Designing a minibinder against a core-binding domain protein

The target is a core-binding (CB) domain-containing protein from Acidulodesulfobacterium.

Target sequence: MGKLLDFYKQHRRLFLAQKHQNTSKTQKFRDKAAIKFFSFCESQNLLHTDGIRKKEVVKDFFDTKEMSNKSDETRRKYFLVIREIYRRFFKINIGIEVLK

Starting binder: SNTYEVSVPVDSAEAVRFSLAFSGGAGDRNDVILRTASGEERIPRATAEVDEDDVLVVRDADSGRVISIPASRITHIGVRFEDDEPFIVFTVN

Co-folded model of the target and the binder:
């Protein structure tokens, strides 16, 4: 079967759909954040949704050099997108402590 | 009235589960549309889940009616917005 990122790319239109007139900038950021997160998961050989259930994956993502170099505000923006993904997939509320 | 729909093809039970999660509909009460060759059936206030036997189970919260569709029969999953009301749309072959 396809990899996790391939699944996201095939189905991302559902993630990006909104009931109100949205800004394309907001949806472009959500798409970018999701792509970066799922790309990270694949780099860790986590190829299926069951493999990313552990929230330690999220902490590891934010500990990468790239994410560590981003501002606190930008890191919070990424966190909100990832929290939404985990809520949708697992009904899990990832706490902000993953950013420490 | 404003109506638009986003729909994606699905080809496995895993794809159906993934798409349900991205539509925001897994396990929550949602308005559901079952689209077949003969038309659309609307089930407001439903839940939709794929069970361990790869069957999509749609439960009408008000009546308790249950509709079971093998995931292999689902060809597309979408979200339709009708005047800000989202519907999860299953296209059934």
């Amino acid at each position: 079967m396809g990899k996790l990122l391939d699944f996201y790319k095939q189905h991302r239109r559902l993630f990006l759909a909104q009931k109100h007139q949205n800004t394309s900038k907001t949806q472009k950021f959500r798409d970018k954040a999701a792509i970066k997160f799922f790309s990270f998961c694949e780099s860790q050989n986590l190829l299926h949704t069951d493999g990313i259930r552990k929230k330690e994956v999220v902490k590891d993502f934010f500990d990468t050099k790239e994410m560590s170099n981003k501002s606190d505000e930008t890191r919070r923006k990424y966190f909100l997108v990832i929290r939404e993904i985990y809520r949708r997939f697992f009904k899990i509320n990832i706490g902000i402590e993953v950013l420490k | 009235s404003n109506t638009y729909e986003v729909s994606v093809p699905v080809d496995s039970a895993e794809a159906v589960r993934f798409s349900l999660a991205f539509s925001g509909g897994a396990g929550d009460r949602n308005d559901v549309i079952l689209r077949t060759a003969s038309g659309e059936e609307r089930i407001p206030r439903a839940t939709a889940e794929v069970d361990e036997d790869d069957v999509l189970v749609v439960r009408d919260a008000d009546s308790g009616r249950v509709i079971s569709i093998p995931a292999s029969r689902i060809t597309h999953i979408g979200v339709r917005f009708e005047d800000d009301e989202p519907f999860i749309v299953f296209t059934v072959n």

Every structure and effect on binding here is a computed best guess, and none has been measured.

What does A21W do in the binder's first helix? It is predicted to impair binding severely. The binder's Ala21 rests against the target's Phe89, whereas with tryptophan the model cannot place the binder reliably. The large indole ring probably does not fit where a methyl group sat, and the starting binder remains the working design.

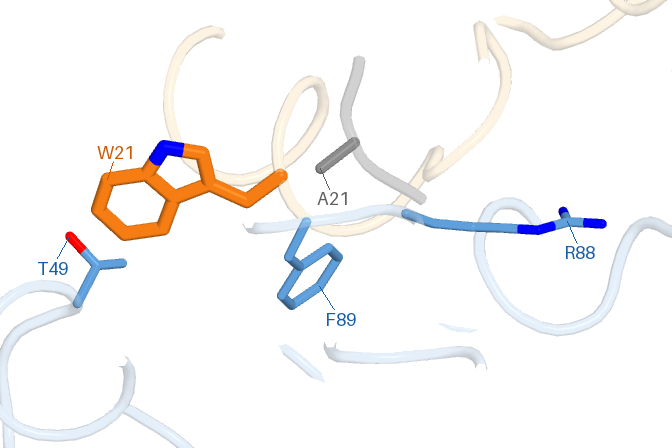
A21W near the target's Thr49, Arg88 and Phe89, with the old side chain gray, the new one orange and target residues blue. In every panel, a dashed line is a polar contact in that particular model; the text counts only contacts that most of the models share.

How about S19A, in the same helix? The modelled interaction gets stronger, and the edit enters the working design. The binder's Ser19 donated or accepted a hydrogen bond with the target's His11; alanine simply lies against that residue. Although the binder's Phe22 loses touch with the target's Leu14, a small nonpolar group seems to suit this spot, and alanine's preference for helices may help.

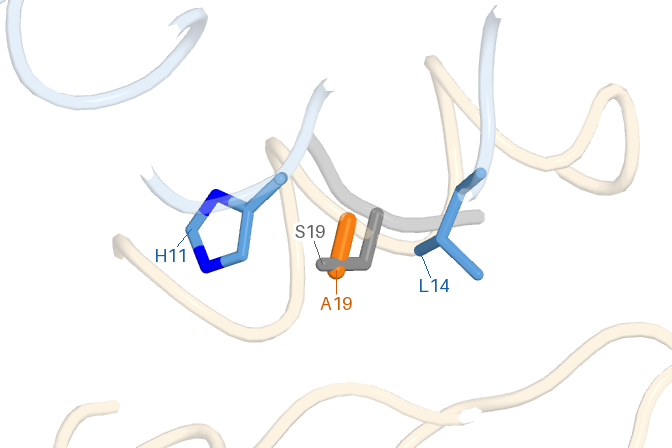
S19A beside the target's His11 and Leu14.

What happens one helical turn along, with S23Q? This round scores below the working design and is set aside. Serine and glutamine both contact the target's Leu14, and the binder's Phe22 regains it too. But Phe22 loses the target's Phe38, the binder's Val6 loses the target's Ala17, and the backbone hydrogen bond from binder Ala26 to target Lys91 disappears. The longer side chain may unsettle how the binder sits.

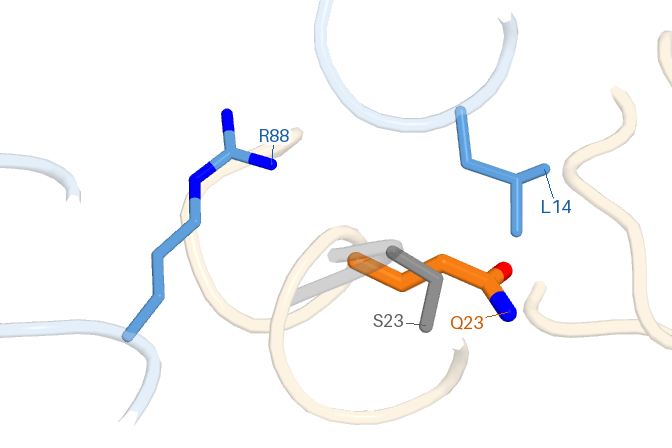
S23Q with the target's Leu14 and Arg88.

Where does A19V take us? It comes out far behind in the prediction, so alanine stays. The contact between the binder's Ala19 and the target's His11 gives way to a complex with no dependable arrangement. Valine branches close to the backbone, which is awkward in a helix and probably too bulky here.

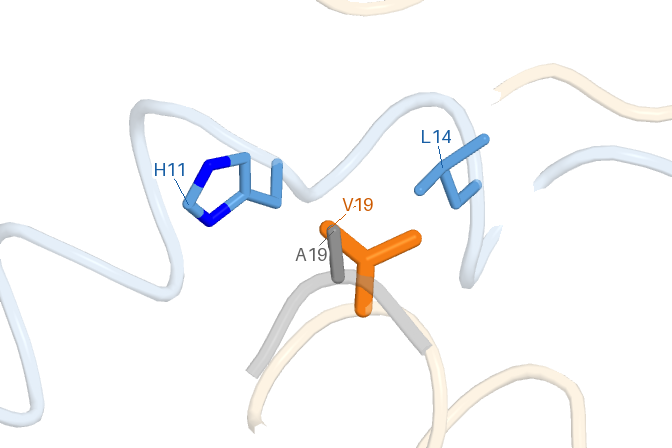
A19V laid onto the earlier design's pose, near the target's His11 and Leu14.

What about F81L, on a binder strand? It is predicted to diminish binding and is not kept. Phenylalanine lies along the target's loop at Ala17, Gln18 and Lys19, while leucine only grazes Ala17 and His20. The binder also loses hydrogen bonds from its Tyr4 to the target's Gln18 backbone and from its Ala26 to the target's Lys91. A broad ring apparently covers this loop better.

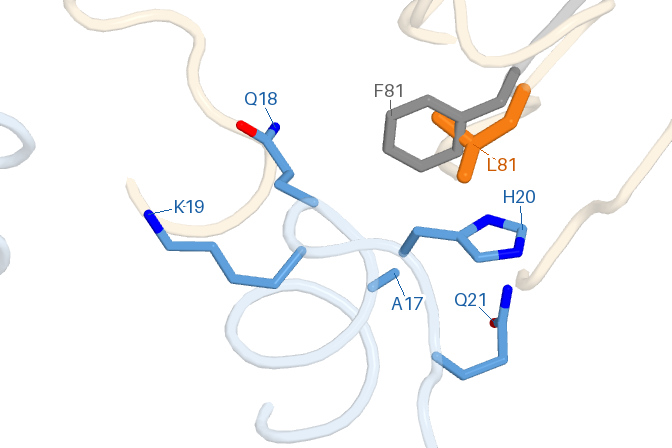
F81L along the target's loop from Ala17 to Gln21.

What if A19V is paired with A26Q? The pair scores far below the working design, which is unchanged. Binder Ala19 had touched target His11, and the Ala26 backbone had bonded to target Lys91, but now the binder's placement is uncertain. Since A19V did this alone, we learn little about glutamine at position 26.

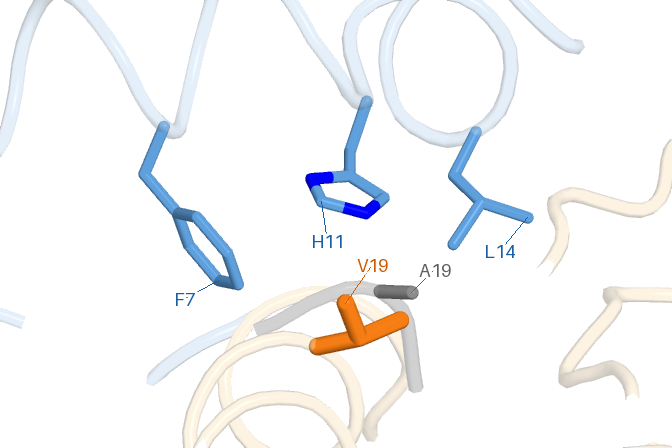
A19V, one edit of the pair, near the target's Phe7, His11 and Leu14.

How do Y4V and A19F fare together? They are predicted to impair binding greatly, and neither is kept. The binder's Tyr4 had hydrogen bonded to the target's Gln18 backbone and leaned on Gln21, while Ala19 met target His11. No trustworthy complex emerges for the variant. Valine cannot make tyrosine's side-chain hydrogen bond, and phenylalanine may crowd position 19, but this round cannot separate the two.

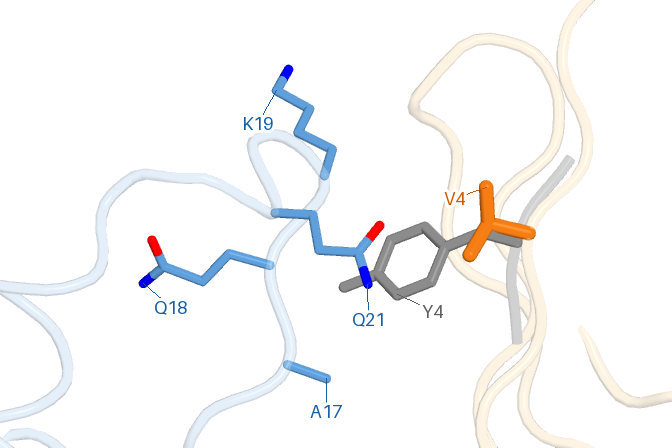
Y4V laid onto the earlier design's pose, near the target's Ala17, Gln18, Lys19 and Gln21.

What comes of F22M, in the middle of the binding face? It is predicted to boost binding greatly and joins the working design. The binder's Phe22 touched the target's Tyr8, His11, Phe15, Phe38 and Phe89. Methionine keeps Tyr8, Phe15 and Phe89, along with the backbone hydrogen bond to target Arg88, while binder Phe18 lets go of target Leu4. So the contacts shrink and do not explain the gain. Perhaps a slim, flexible side chain settles among these aromatic rings with less strain.

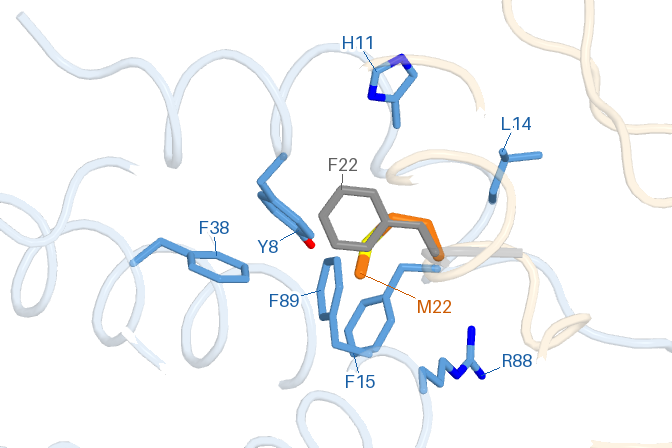
F22M among the target's Tyr8, His11, Phe15, Phe38 and Phe89.

Now take A15S with I77L: which way does the prediction move? The pair comes out ahead, and both edits are carried forward. The binder's Ala15 only brushed the target's Phe7 and His11, whereas serine hydrogen bonds to His11. On a binder strand, Ile77 hardly reached the target's Leu14, and leucine rests against it, although binder Ser23 loses that contact. Either the polar bond or the hydrophobic fit could be responsible, or both.

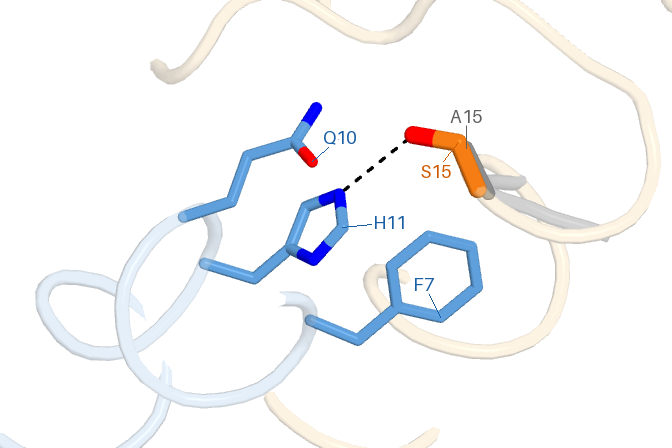
A15S with the target's Phe7, Gln10 and His11.

What do V6E and G24A do in combination? The modelled interaction gets weaker, so the pair is dropped. The binder's Val6 lay against the target's Arg13 and Ala17. Glutamate keeps Ala17 and forms a salt bridge with Arg13, which binder Val8 now touches too. At binder position 24, glycine and alanine both merely skim target Arg88. These contacts offer no clear reason for the decline.

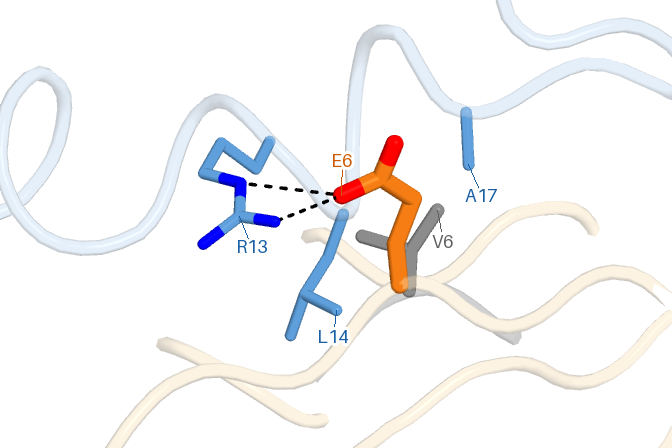
V6E beside the target's Arg13, Leu14 and Ala17.

And A19F with G24H? This variant scores far below the working design and is discarded. The binder shifts: its Phe19 meets the target's Phe7 and Leu14 in place of His11, and its His24 is faintly in touch with target Arg53 in place of Arg88. Binder Asn2 and Tyr4 find new partners, but the Tyr4 bond to target Gln18, the Ser15 bond to target His11 and the Glu14 contact with target Phe7 all go. Added bulk at either position may force the move.

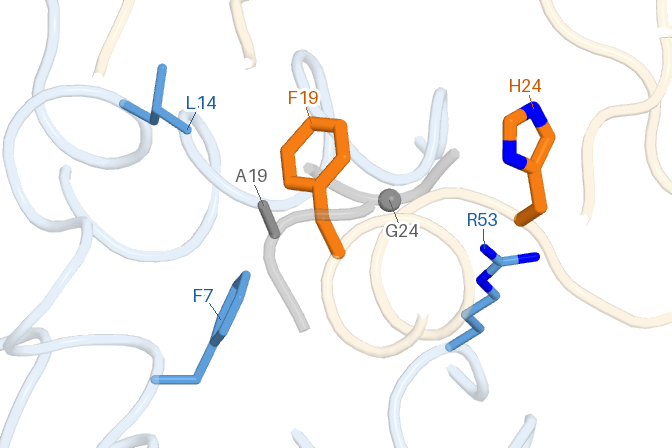
A19F and G24H with the target's Phe7, Leu14 and Arg53, the old binder laid onto the new pose.

What is the effect of S23V with G24A? They are predicted to diminish binding, and the working design stands. Binder Ser23 and Gly24 were only loosely in contact with the target. Valine now meets target Leu14, as does binder Met22, and the Ala24 backbone hydrogen bonds to target Arg88. However, binder Ala26 loses its bond to target Lys91. The end of the helix and the following loop may be distorted, though we cannot say by which edit.

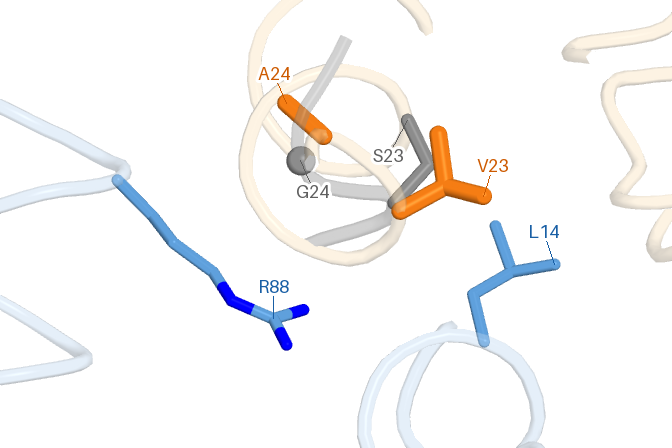
S23V and G24A near the target's Leu14 and Arg88.

What does V6E do alone? It scores about level with the working design, so valine stays. Glutamate again trades valine's nonpolar contact with target Arg13 for a salt bridge and keeps target Ala17, while binder Ser23 regains target Leu14. The charge pair may only repay the cost of displacing water. This points to G24A as the liability when the two were combined, possibly because that loop needs glycine's backbone freedom.

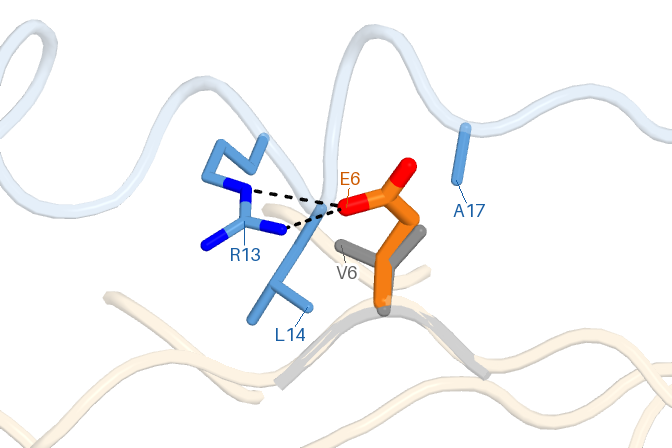
V6E on its own, with the target's Arg13, Leu14 and Ala17.

How does the binder respond to P86R? Predicted binding is essentially unchanged, and the edit is left out. Neither proline nor arginine at this strand position holds a lasting contact with the target. Elsewhere, binder Asp84 gains a salt bridge to target Lys19 and binder Tyr4 loses its bond to target Gln18, changes that may offset each other.

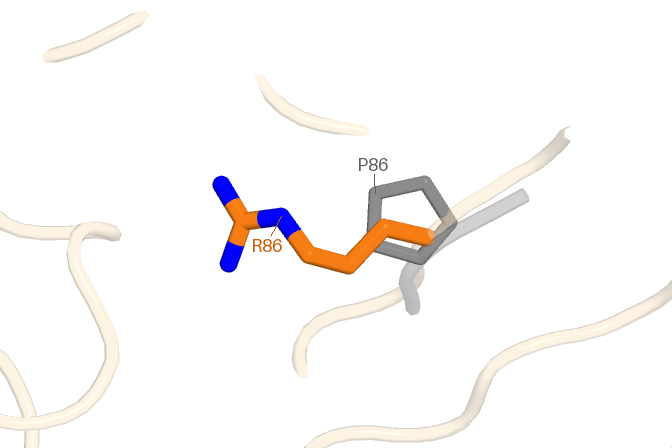
P86R, with no target residue close enough to be drawn.

What about a negative charge on another strand, S68E? The modelled interaction stays much the same, and the working design keeps serine. Neither side chain engages the target steadily, so the charge presumably has no partner there.

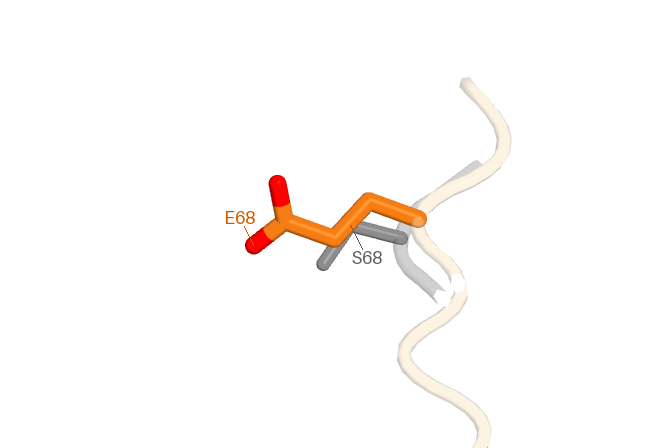
S68E, with no target residue near enough to show.

And I74V, in a binder loop? It comes out roughly even in the prediction and is not adopted. Isoleucine and valine both lack a stable contact with the target, so trimming a methyl group here seems to matter little.

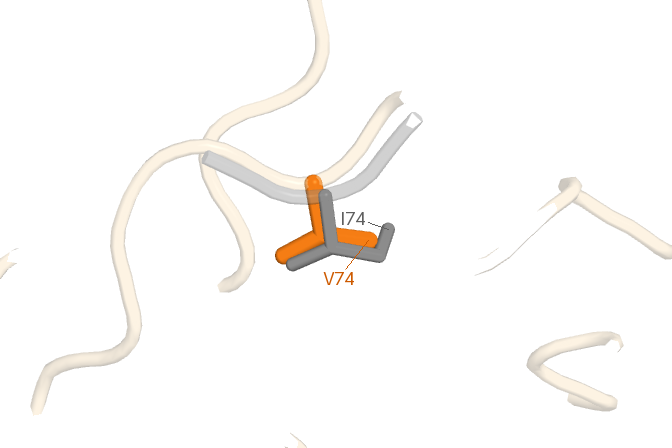
I74V, with no target residue within drawing range.

Where does L77Y lead? It is predicted to impair binding, so leucine remains. Both side chains contact the target's Leu14. With tyrosine, binder Ser15 even adds hydrogen bonds to target Gln10 and His11, and binder Met22 reaches His11. The contacts do not account for the loss, though a rigid ring with a hydroxyl may fit this hydrophobic spot less comfortably.

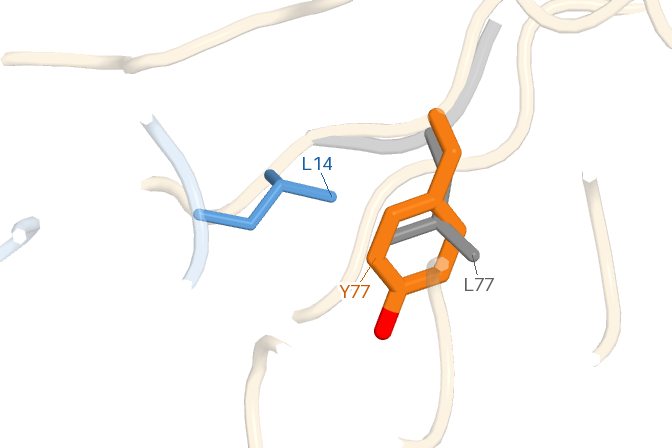
L77Y against the target's Leu14.

What happens with A19R? The modelled interaction gets much weaker, and the edit is rejected. Where binder Ala19 sat against target His11, arginine leaves the model unsure how the proteins meet. Every variant with valine, phenylalanine or arginine here has fallen far behind, which suggests room for only a very small side chain.

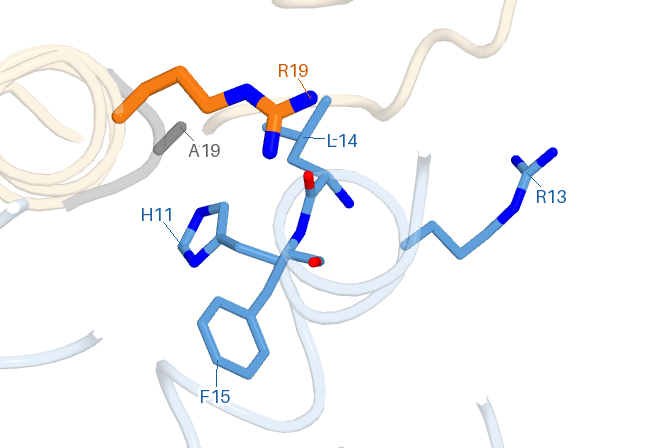
A19R laid onto the earlier design's pose, near the target's His11, Arg13, Leu14 and Phe15.

How does M22W compare? It comes out far behind in the prediction, and methionine is retained. Tryptophan keeps methionine's contacts with the target's Tyr8, Phe15 and Phe89 and the backbone bond to Arg88, and adds His11, Phe38 and Ile85. Yet both aromatic residues tried here touch more and score below methionine, so fit probably matters more than reach.

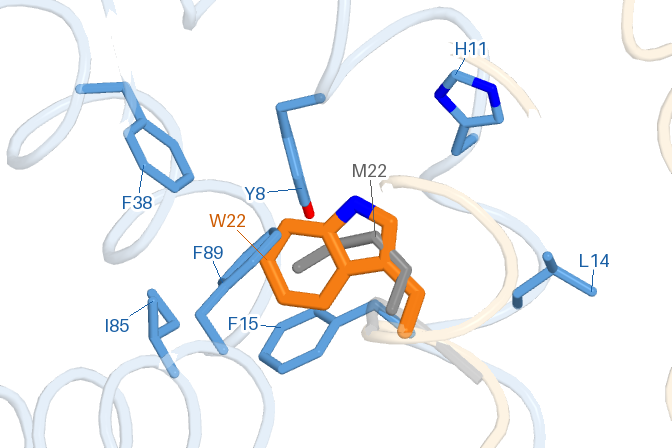
M22W among the target's Tyr8, His11, Phe15, Phe38, Ile85 and Phe89.

The best design overall carries A15S, S19A, F22M and I77L. It scores far above the starting binder, and its interface is modelled with confidence.

Final binder: SNTYEVSVPVDSAESVRFALAMSGGAGDRNDVILRTASGEERIPRATAEVDEDDVLVVRDADSGRVISIPASRITHLGVRFEDDEPFIVFTVN

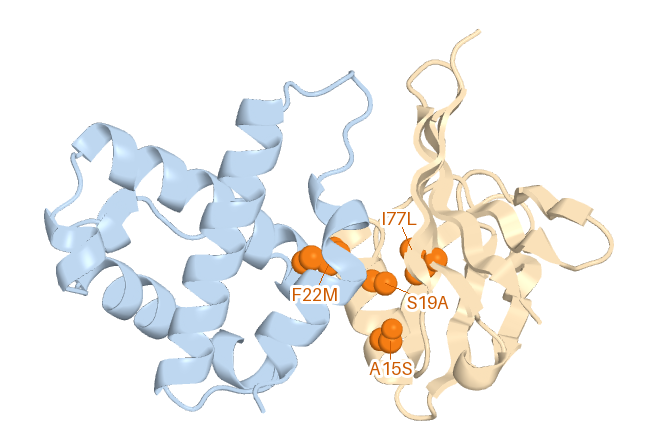
The final complex, with the target pale blue, the binder pale orange and side chains that differ from the start as orange spheres.

So what does this target want? The predictions favor a binder helix that brings Phe18 and a flexible Met22 to the target's aromatic patch around Phe7, Tyr8, Phe15 and Phe89. Beside them, they favor alanine at binder positions 19 and 21, facing target His11 and Phe89. Ser15, bonding to target His11, and Leu77, against target Leu14, are favored as a pair.

Around that center, the preferred model has binder Phe81 covering the target's Ala17 to Lys19 loop and binder Tyr4 bonding to its backbone. Binder Val6, Ser7 and Val8 line target Arg13 and Leu14, with glutamate an equal option at position 6, while binder Ala26 and Asp28 hold target Lys91.

The predictions argue against bulk at binder positions 19 and 21, aromatic rings at 22, tyrosine at 77 and leucine at 81, and more tentatively against enlarging Ser23 or Gly24. Edits away from the interface bring no predicted benefit, and extra contacts alone are a poor guide to a better design.